# Minibinder mutations against a putative alphaproteobacterial lipoprotein

The surface covered by this binder was a patch of strands and loops on a putative lipoprotein from Alphaproteobacteria, where aromatic and aliphatic side chains lay among charged and polar ones. All structures and outcomes described here were computed from a structural model, and although plausible, none was measured.

Target sequence, possibly a single domain of the protein: MSIDIPTFLPEDYFDRQLAAFGMFIDRFGTVQRQFRVTIDGRRTDDGFILDEYFVYDDGALETRQWIVTACGDGLYRGECADVLGHATGRLTDNVLSWHYKFNLPMFGRKVTVLFDDVMALQDGSVMVNRAKVSKWGILLGEVLITFRPVS

Starting design, a helical minibinder of 68 residues: MNKKDGPKEKEDRKEMVDLLKGMIDPELAKPDTPLGKAFRRWIEGEISTKELYAFIYEEADKFKKENQ

The two are predicted to dock like this:
Amino acid sequence: MSIDIPTFLPEDYFDRQLAAFGMFIDRFGTVQRQFRVTIDGRRTDDGFILDEYFVYDDGALETRQWIVTACGDGLYRGECADVLGHATGRLTDNVLSWHYKFNLPMFGRKVTVLFDDVMALQDGSVMVNRAKVSKWGILLGEVLITFRPVS
Amino acid sequence: MNKKDGPKEKEDRKEMVDLLKGMIDPELAKPDTPLGKAFRRWIEGEISTKELYAFIYEEADKFKKENQ
Repeated sequence: MSIDIPTFLPEDYFDRQLAAFGMFIDRFGTVQRQFRVTIDGRRTDDGFILDEYFVYDDGALETRQWIVTACGDGLYRGECADVLGHATGRLTDNVLSWHYKFNLPMFGRKVTVLFDDVMALQDGSVMVNRAKVSKWGILLGEVLITFRPVS
Repeated sequence: MNKKDGPKEKEDRKEMVDLLKGMIDPELAKPDTPLGKAFRRWIEGEISTKELYAFIYEEADKFKKENQ
């Protein structure tokens, strides 16, 4: 028995409906929010688009759309309404890393934060994702998310 | 040559402190606590961001012990 690292092509993986469960853990170790996401992803000529529908543990609802362009050589560019500029992605083997600034709702207001995000594809088409959330170099917390295809 | 990380303006530092206070028990961040004093000193430029990180880490450890 061995653990095989799957081939990861984001354009193929995200060309489907996905379900995700996640949480935000603050720097003090407290789980501040939990959420579920339904994701409708589709491949485009140049990359893929993700329509994300969030339900938070307090009942709040949120939608996001990511437009992702494959730039060649494992490089990706992501655009989203709440992202300042664009997100930069880099694929190495089964790991897609992202770096971007995001207007994140926190404590009743929107706060511009830096995301350093790592997505790793595993067996069974499960993706494990961890993002570090910081502002001015000060860690605010981490987001942990798992993704899987809708069966 | 190591420079202070984090925001330079007092108002930006106040915003960061408000965010951090939102994550902890208000009793731990009252003005007369070690963490409350560290926040004020950081806002005023009296301590470095590295020194503030050290206080935050120490207070987080106390929070876990007192609330478990």

Each trial made one mutation in the template, meaning the best design up to that point.

## The N-terminal loop

Trial 1 made K3Y in the starting design, and the variant was predicted to be a stronger binder. With lysine at this loop position, the binder could not be placed reliably on the target. With tyrosine it took up a defined pose, Tyr3 resting against the target's Trp136. An aromatic ring probably offered the tryptophan a better packing surface than a flexible, charged lysine did. K3Y was carried forward.

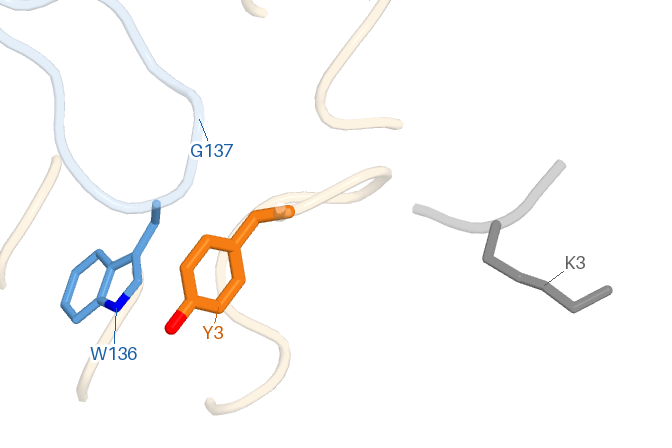
K3Y near target Trp136 and Gly137, with the old binder laid onto the new pose, the old side chain in gray, the new one in orange and target residues in blue. Dashes in these pictures mark polar contacts in a single prediction; only those that persist from model to model count as bonds in the text.

For G6M, in trial 2, the predicted verdict was much worse binding. The binder's Gly6 had only grazed target Trp136, and with methionine there the model found no dependable pose. Glycine allows backbone shapes that other residues resist, so the loop may have needed it to turn beside the tryptophan. The template kept Gly6.

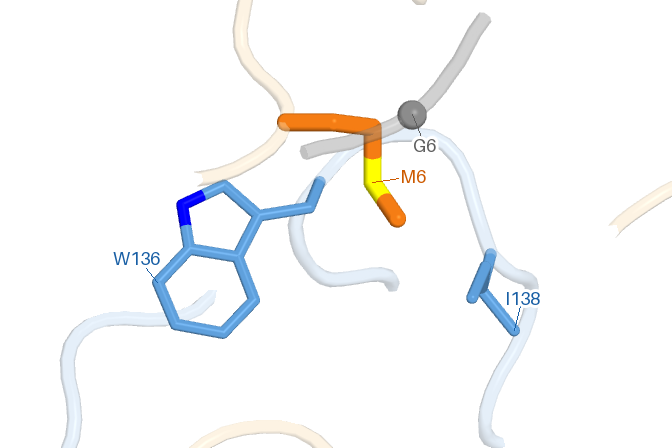
G6M, shown with target Trp136 and Ile138.

## The faces of helices 1 and 3

When Y53M was applied in trial 3, contact with the target was expected to strengthen. On the binder's helix 3, Tyr53 had leaned on target Arg27, whereas Met53 lay against target Ile138. A flexible, nonpolar side chain may have fitted beside that isoleucine more easily than a rigid ring could. Y53M joined K3Y in the template.

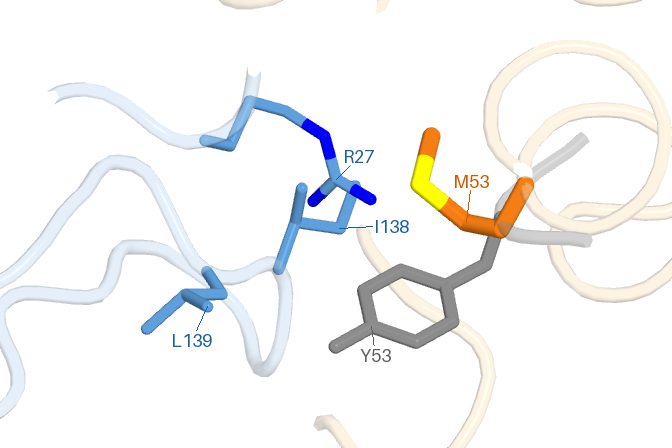
Y53M, shown with target Arg27, Ile138 and Leu139.

Introduced into the template in trial 4, M16D produced a large loss in predicted binding. Met16, on the binder's helix 1, had nestled among target Lys135, Trp136, Ile138 and Leu140, and the aspartate variant had no reliable placement. A short, charged side chain would give up that packing and be costly to bury among nonpolar groups, even with a lysine nearby. The mutation was dropped.

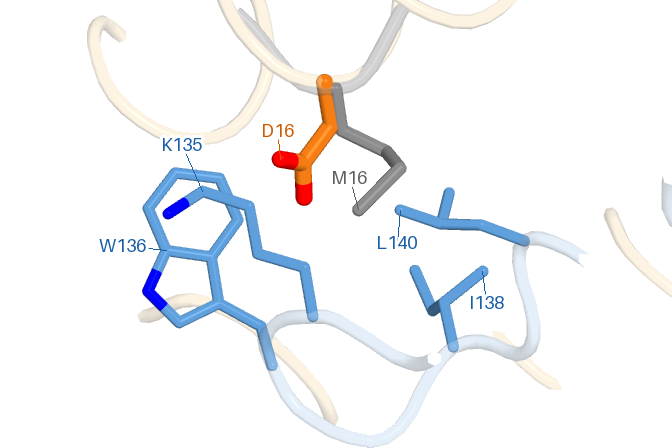
M16D near target Lys135, Trp136, Ile138 and Leu140, with the variant laid onto the earlier design's pose.

The M16F variant of trial 5 was modelled as a far weaker binder than the template. Methionine's contacts with the same target cluster gave way to an uncertain pose. Nonpolar character alone was apparently not enough, perhaps because a broad, rigid ring could not follow the path of the slender methionine. Met16 stayed.

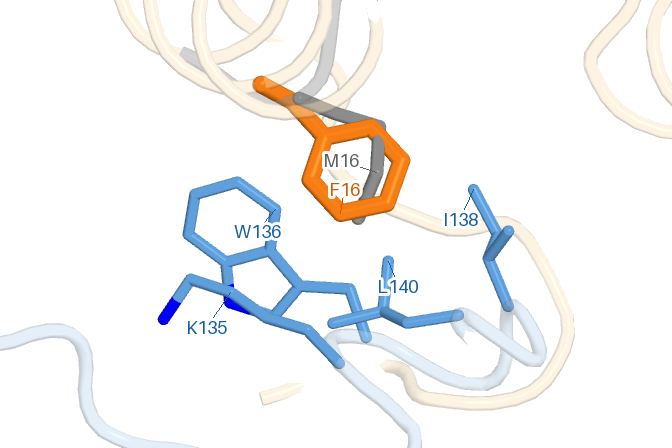
M16F, shown with target Lys135, Trp136, Ile138 and Leu140.

Trial 6 tested K64N, and the computed verdict was sharply worsened binding. Lys64, late in the binder's helix 3, had lain against target Phe28 and Gly29, while the asparagine variant could not be docked with confidence. Lysine's long hydrocarbon stem can cover an aromatic ring, and asparagine was probably too short and polar to do so. Lys64 was retained.

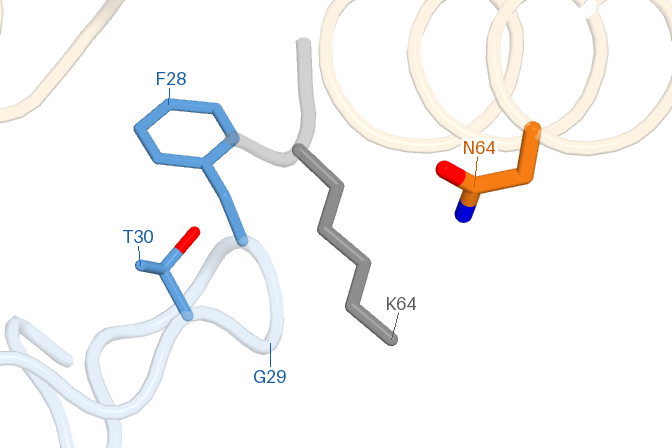
K64N near target Phe28, Gly29 and Thr30, with the variant laid onto the earlier design's pose.

With T49K applied in trial 7, binding was expected to weaken greatly. Thr49, on the binder's helix 3, had touched target Ile138. Lysine kept that contact and added a hydrogen bond to the backbone of target Gly137. Elsewhere, binder Leu19 reached target Lys135 and binder Tyr57 hydrogen-bonded to target Arg27, while binder Glu15 lost touch with target Trp136. These contacts did not readily explain so large a loss, though placing a charge beside the isoleucine may have been costly. The template kept Thr49.

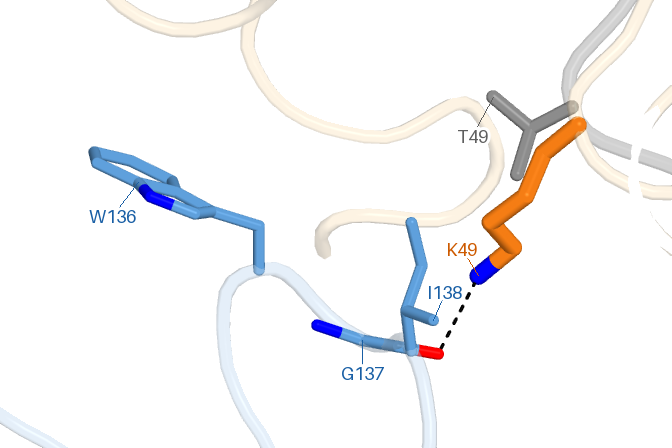
T49K, shown with target Trp136, Gly137 and Ile138.

In trial 8, M53V brought a steep loss in modelled binding. The binder's Met53 had been in contact with target Ile138, and valine left the pose unresolved. Valine is short, branches close to the backbone and is less comfortable in a helix. Since methionine had also outranked tyrosine, the position seemed to favor reach combined with flexibility. Met53 remained.

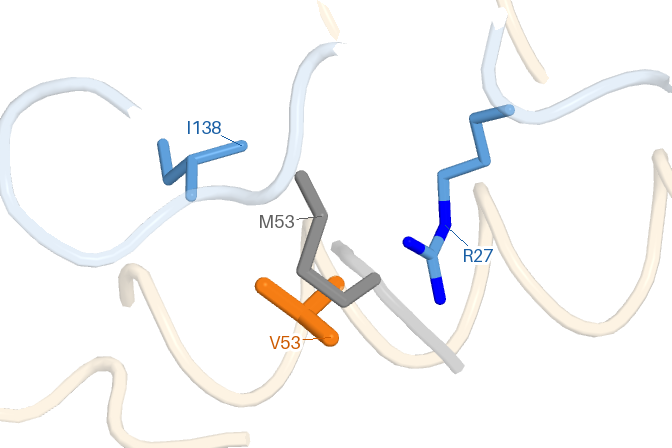
M53V, shown with target Arg27 and Ile138.

The A60R variant of trial 9 was predicted to be a far stronger binder than the template. Ala60, on the binder's helix 3, had scarcely reached target Phe28, whereas arginine settled against it. Binder Leu20 and Tyr57 also came onto Phe28, and Tyr57 formed a hydrogen bond to the backbone of target Arg27, although binder Met53 left target Ile138. Arginine's long stem and flat charged tip both suit an aromatic partner, and the gain probably reflected a fuller enclosure of Phe28. The template now carried K3Y, Y53M and A60R.

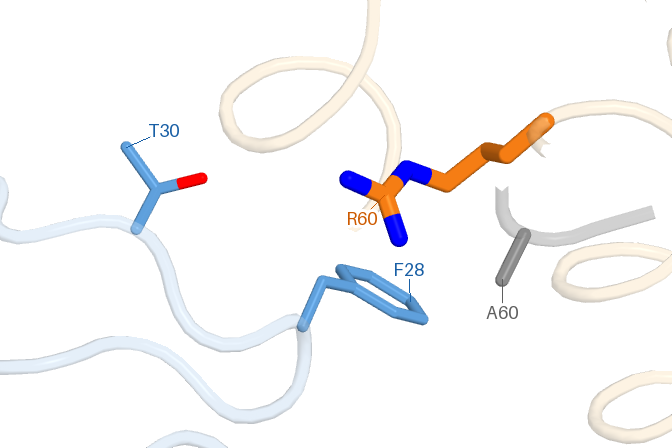
A60R near target Phe28 and Thr30, with the old binder laid onto the new pose.

## Around the target's Trp136

For Y3A, in trial 10, the predicted verdict was worsened binding. The binder's Tyr3 had rested on target Trp136, but alanine made no lasting contact with the target. Together with the result for lysine, this suggested that the ring itself contributed, beyond any benefit from removing a charge. Tyr3 was kept.

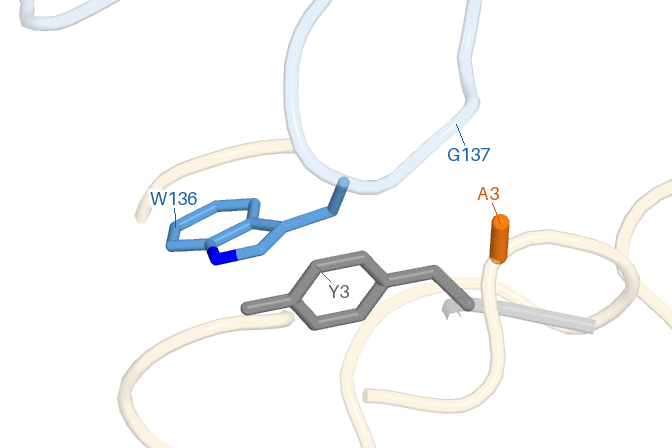
Y3A, shown with target Trp136 and Gly137.

When M16I was applied in trial 11, the hold on the target was expected to weaken. Isoleucine preserved the contacts with target Lys135, Trp136 and Ile138 but missed Leu140, and binder Glu15 shifted from target Trp136 to Lys135. The shorter, branched side chain presumably could not span the whole cluster. The template was unchanged.

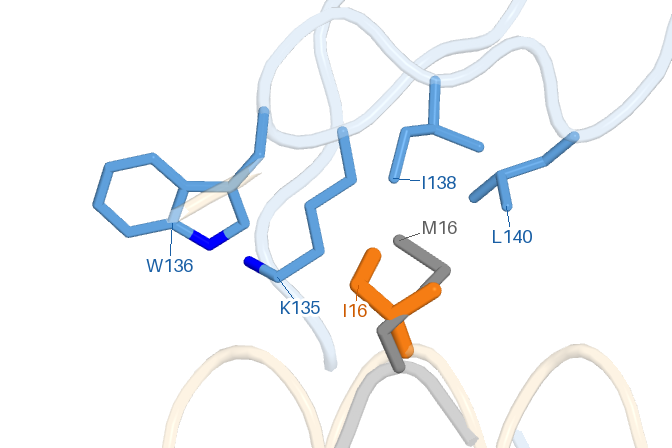
M16I, shown with target Lys135, Trp136, Ile138 and Leu140.

Introduced in trial 12, M16L produced a large loss in computed binding. Leucine still met target Trp136 and Ile138 but lost both Lys135 and Leu140, which may be why it cost more than isoleucine. Although often a mild replacement for methionine, it seemed to lack the unbranched length that suited this site. Met16 stayed in the template.

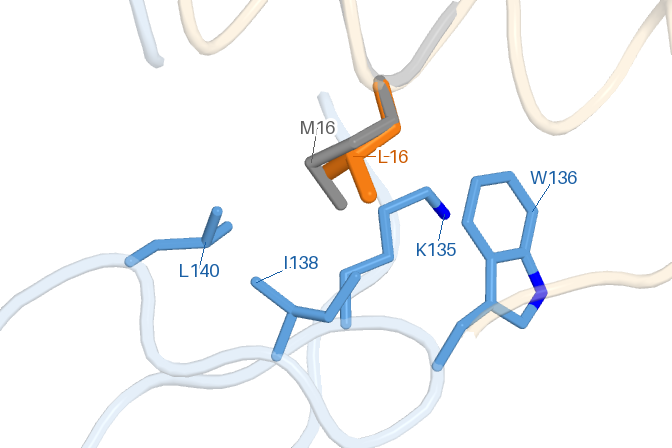
M16L, shown with target Lys135, Trp136, Ile138 and Leu140.

The D12I variant of trial 13 was a much weaker binder in the predictions. Asp12, on the binder's helix 1, had bordered target Trp136, and with isoleucine no convincing pose emerged. A nonpolar residue might seem a natural neighbor for tryptophan, so the contacts offered little explanation. Branched bulk may have crowded the ring or disturbed the helix. Asp12 was retained.

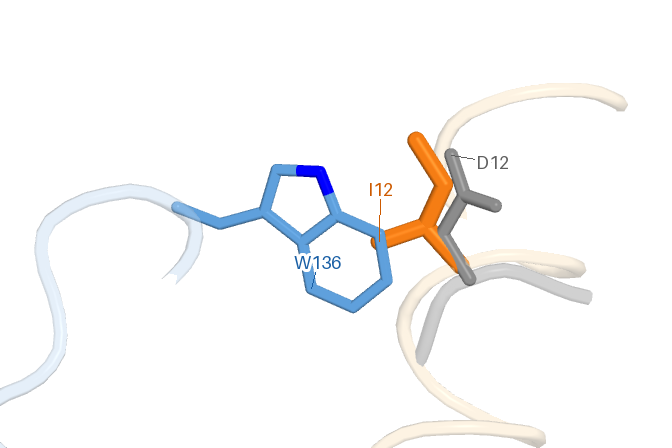
D12I near target Trp136, with the variant laid onto the earlier design's pose.

Trial 14 tested P7Y, and the modelled verdict was greatly worsened binding. Pro7, in the binder's N-terminal loop, had sat against target Trp136. Tyrosine there found no stable partner on the target, and binder Tyr3 also came away from the tryptophan. Proline's rigid backbone probably shaped the loop so that both residues could reach it. The mutation was dropped.

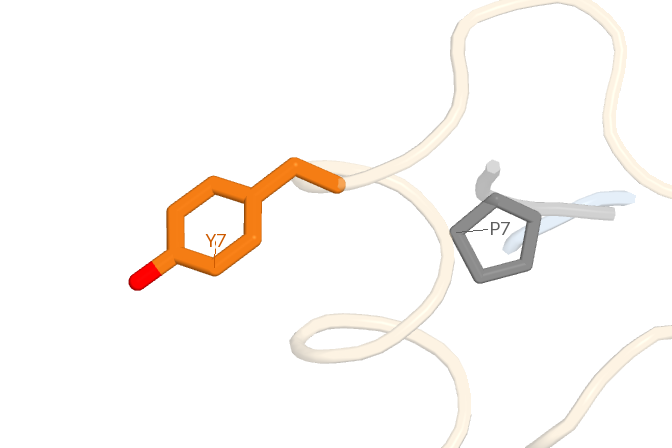
P7Y, with the old binder laid onto the new pose and no target residue near enough to be drawn.

## Beside the target's Phe107 and Phe28

With L19F applied in trial 15, binding was expected to weaken severely. Leu19, on the binder's helix 1, had covered target Met106, Phe107 and Val111. Phenylalanine kept these partners and added target Lys135, so lost contacts could not account for the result. The larger ring may have fitted the space less well. The template kept Leu19.

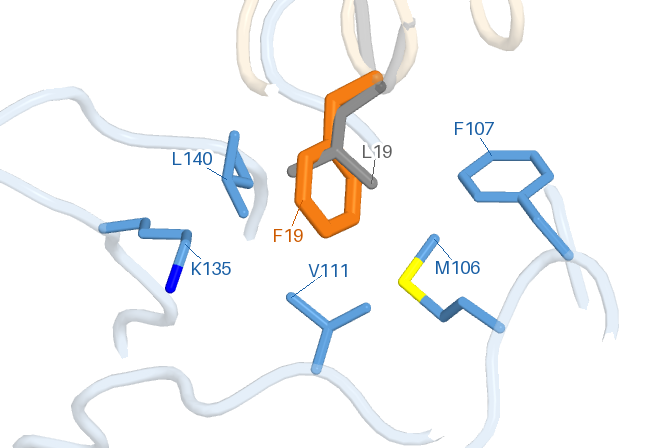
L19F, shown with target Met106, Phe107, Val111, Lys135 and Leu140.

In trial 16, I56H produced a heavy loss in predicted binding. Ile56, on the binder's helix 3, had pressed against target Phe28, and the histidine variant had no trustworthy pose. A polar ring was probably a poor substitute for aliphatic packing around the phenylalanine. Ile56 remained.

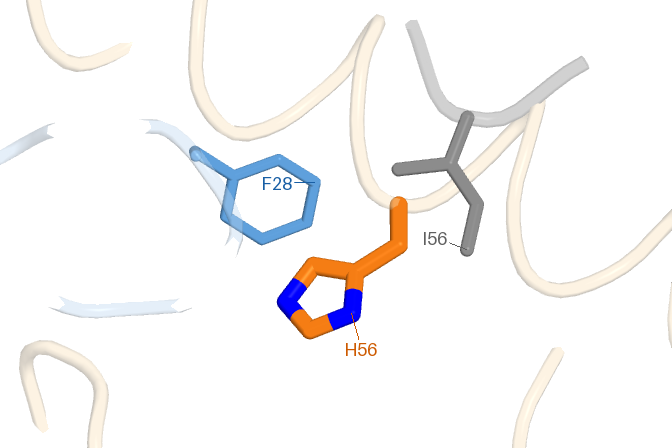
I56H, shown with target Phe28.

## The interface as a whole

The best design was that of trial 9, which combined K3Y, Y53M and A60R. It was predicted to bind far better than the starting design, and its interface was modelled with confidence.

Final sequence: MNYKDGPKEKEDRKEMVDLLKGMIDPELAKPDTPLGKAFRRWIEGEISTKELMAFIYEERDKFKKENQ

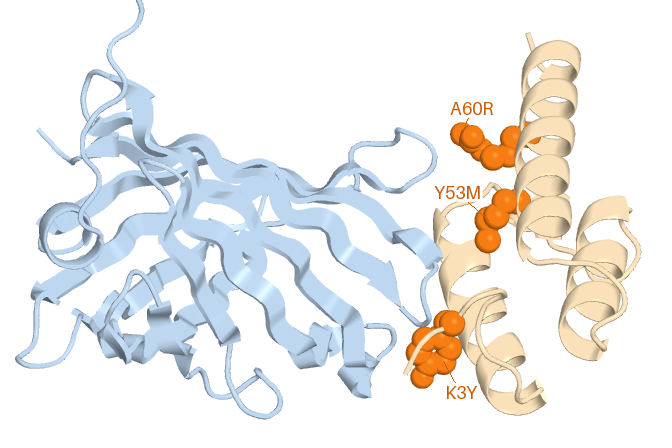
The whole final complex, with the target in pale blue, the binder in pale orange and the side chains changed by K3Y, Y53M and A60R as orange spheres.

The predictions favored a binder that surrounded two aromatic residues on the target's loops, Trp136 and Phe28. At Trp136, they preferred an aromatic ring at binder position 3, a loop that kept Gly6 and Pro7, and Asp12 on helix 1. At Phe28, they preferred the binder's aliphatic Ile56 and long Arg60. Binder Leu20, Met23, Ile24 and Tyr57 completed that enclosure, though none was varied.

Across the rest of the site, the predictions favored a long, unbranched methionine at binder position 16, spanning target Lys135, Trp136, Ile138 and Leu140. They also favored leucine at binder position 19, threonine at 49, a flexible methionine at 53 and lysine over asparagine at 64. They disfavored charged or polar replacements at positions 16, 49 and 56, aromatic rings at 16, 19 and 53, branched side chains at 12, 16 and 53, and bulky substitutes for the loop's glycine and proline. As positions 19 and 49 showed, a side chain that added contacts could still lower predicted binding.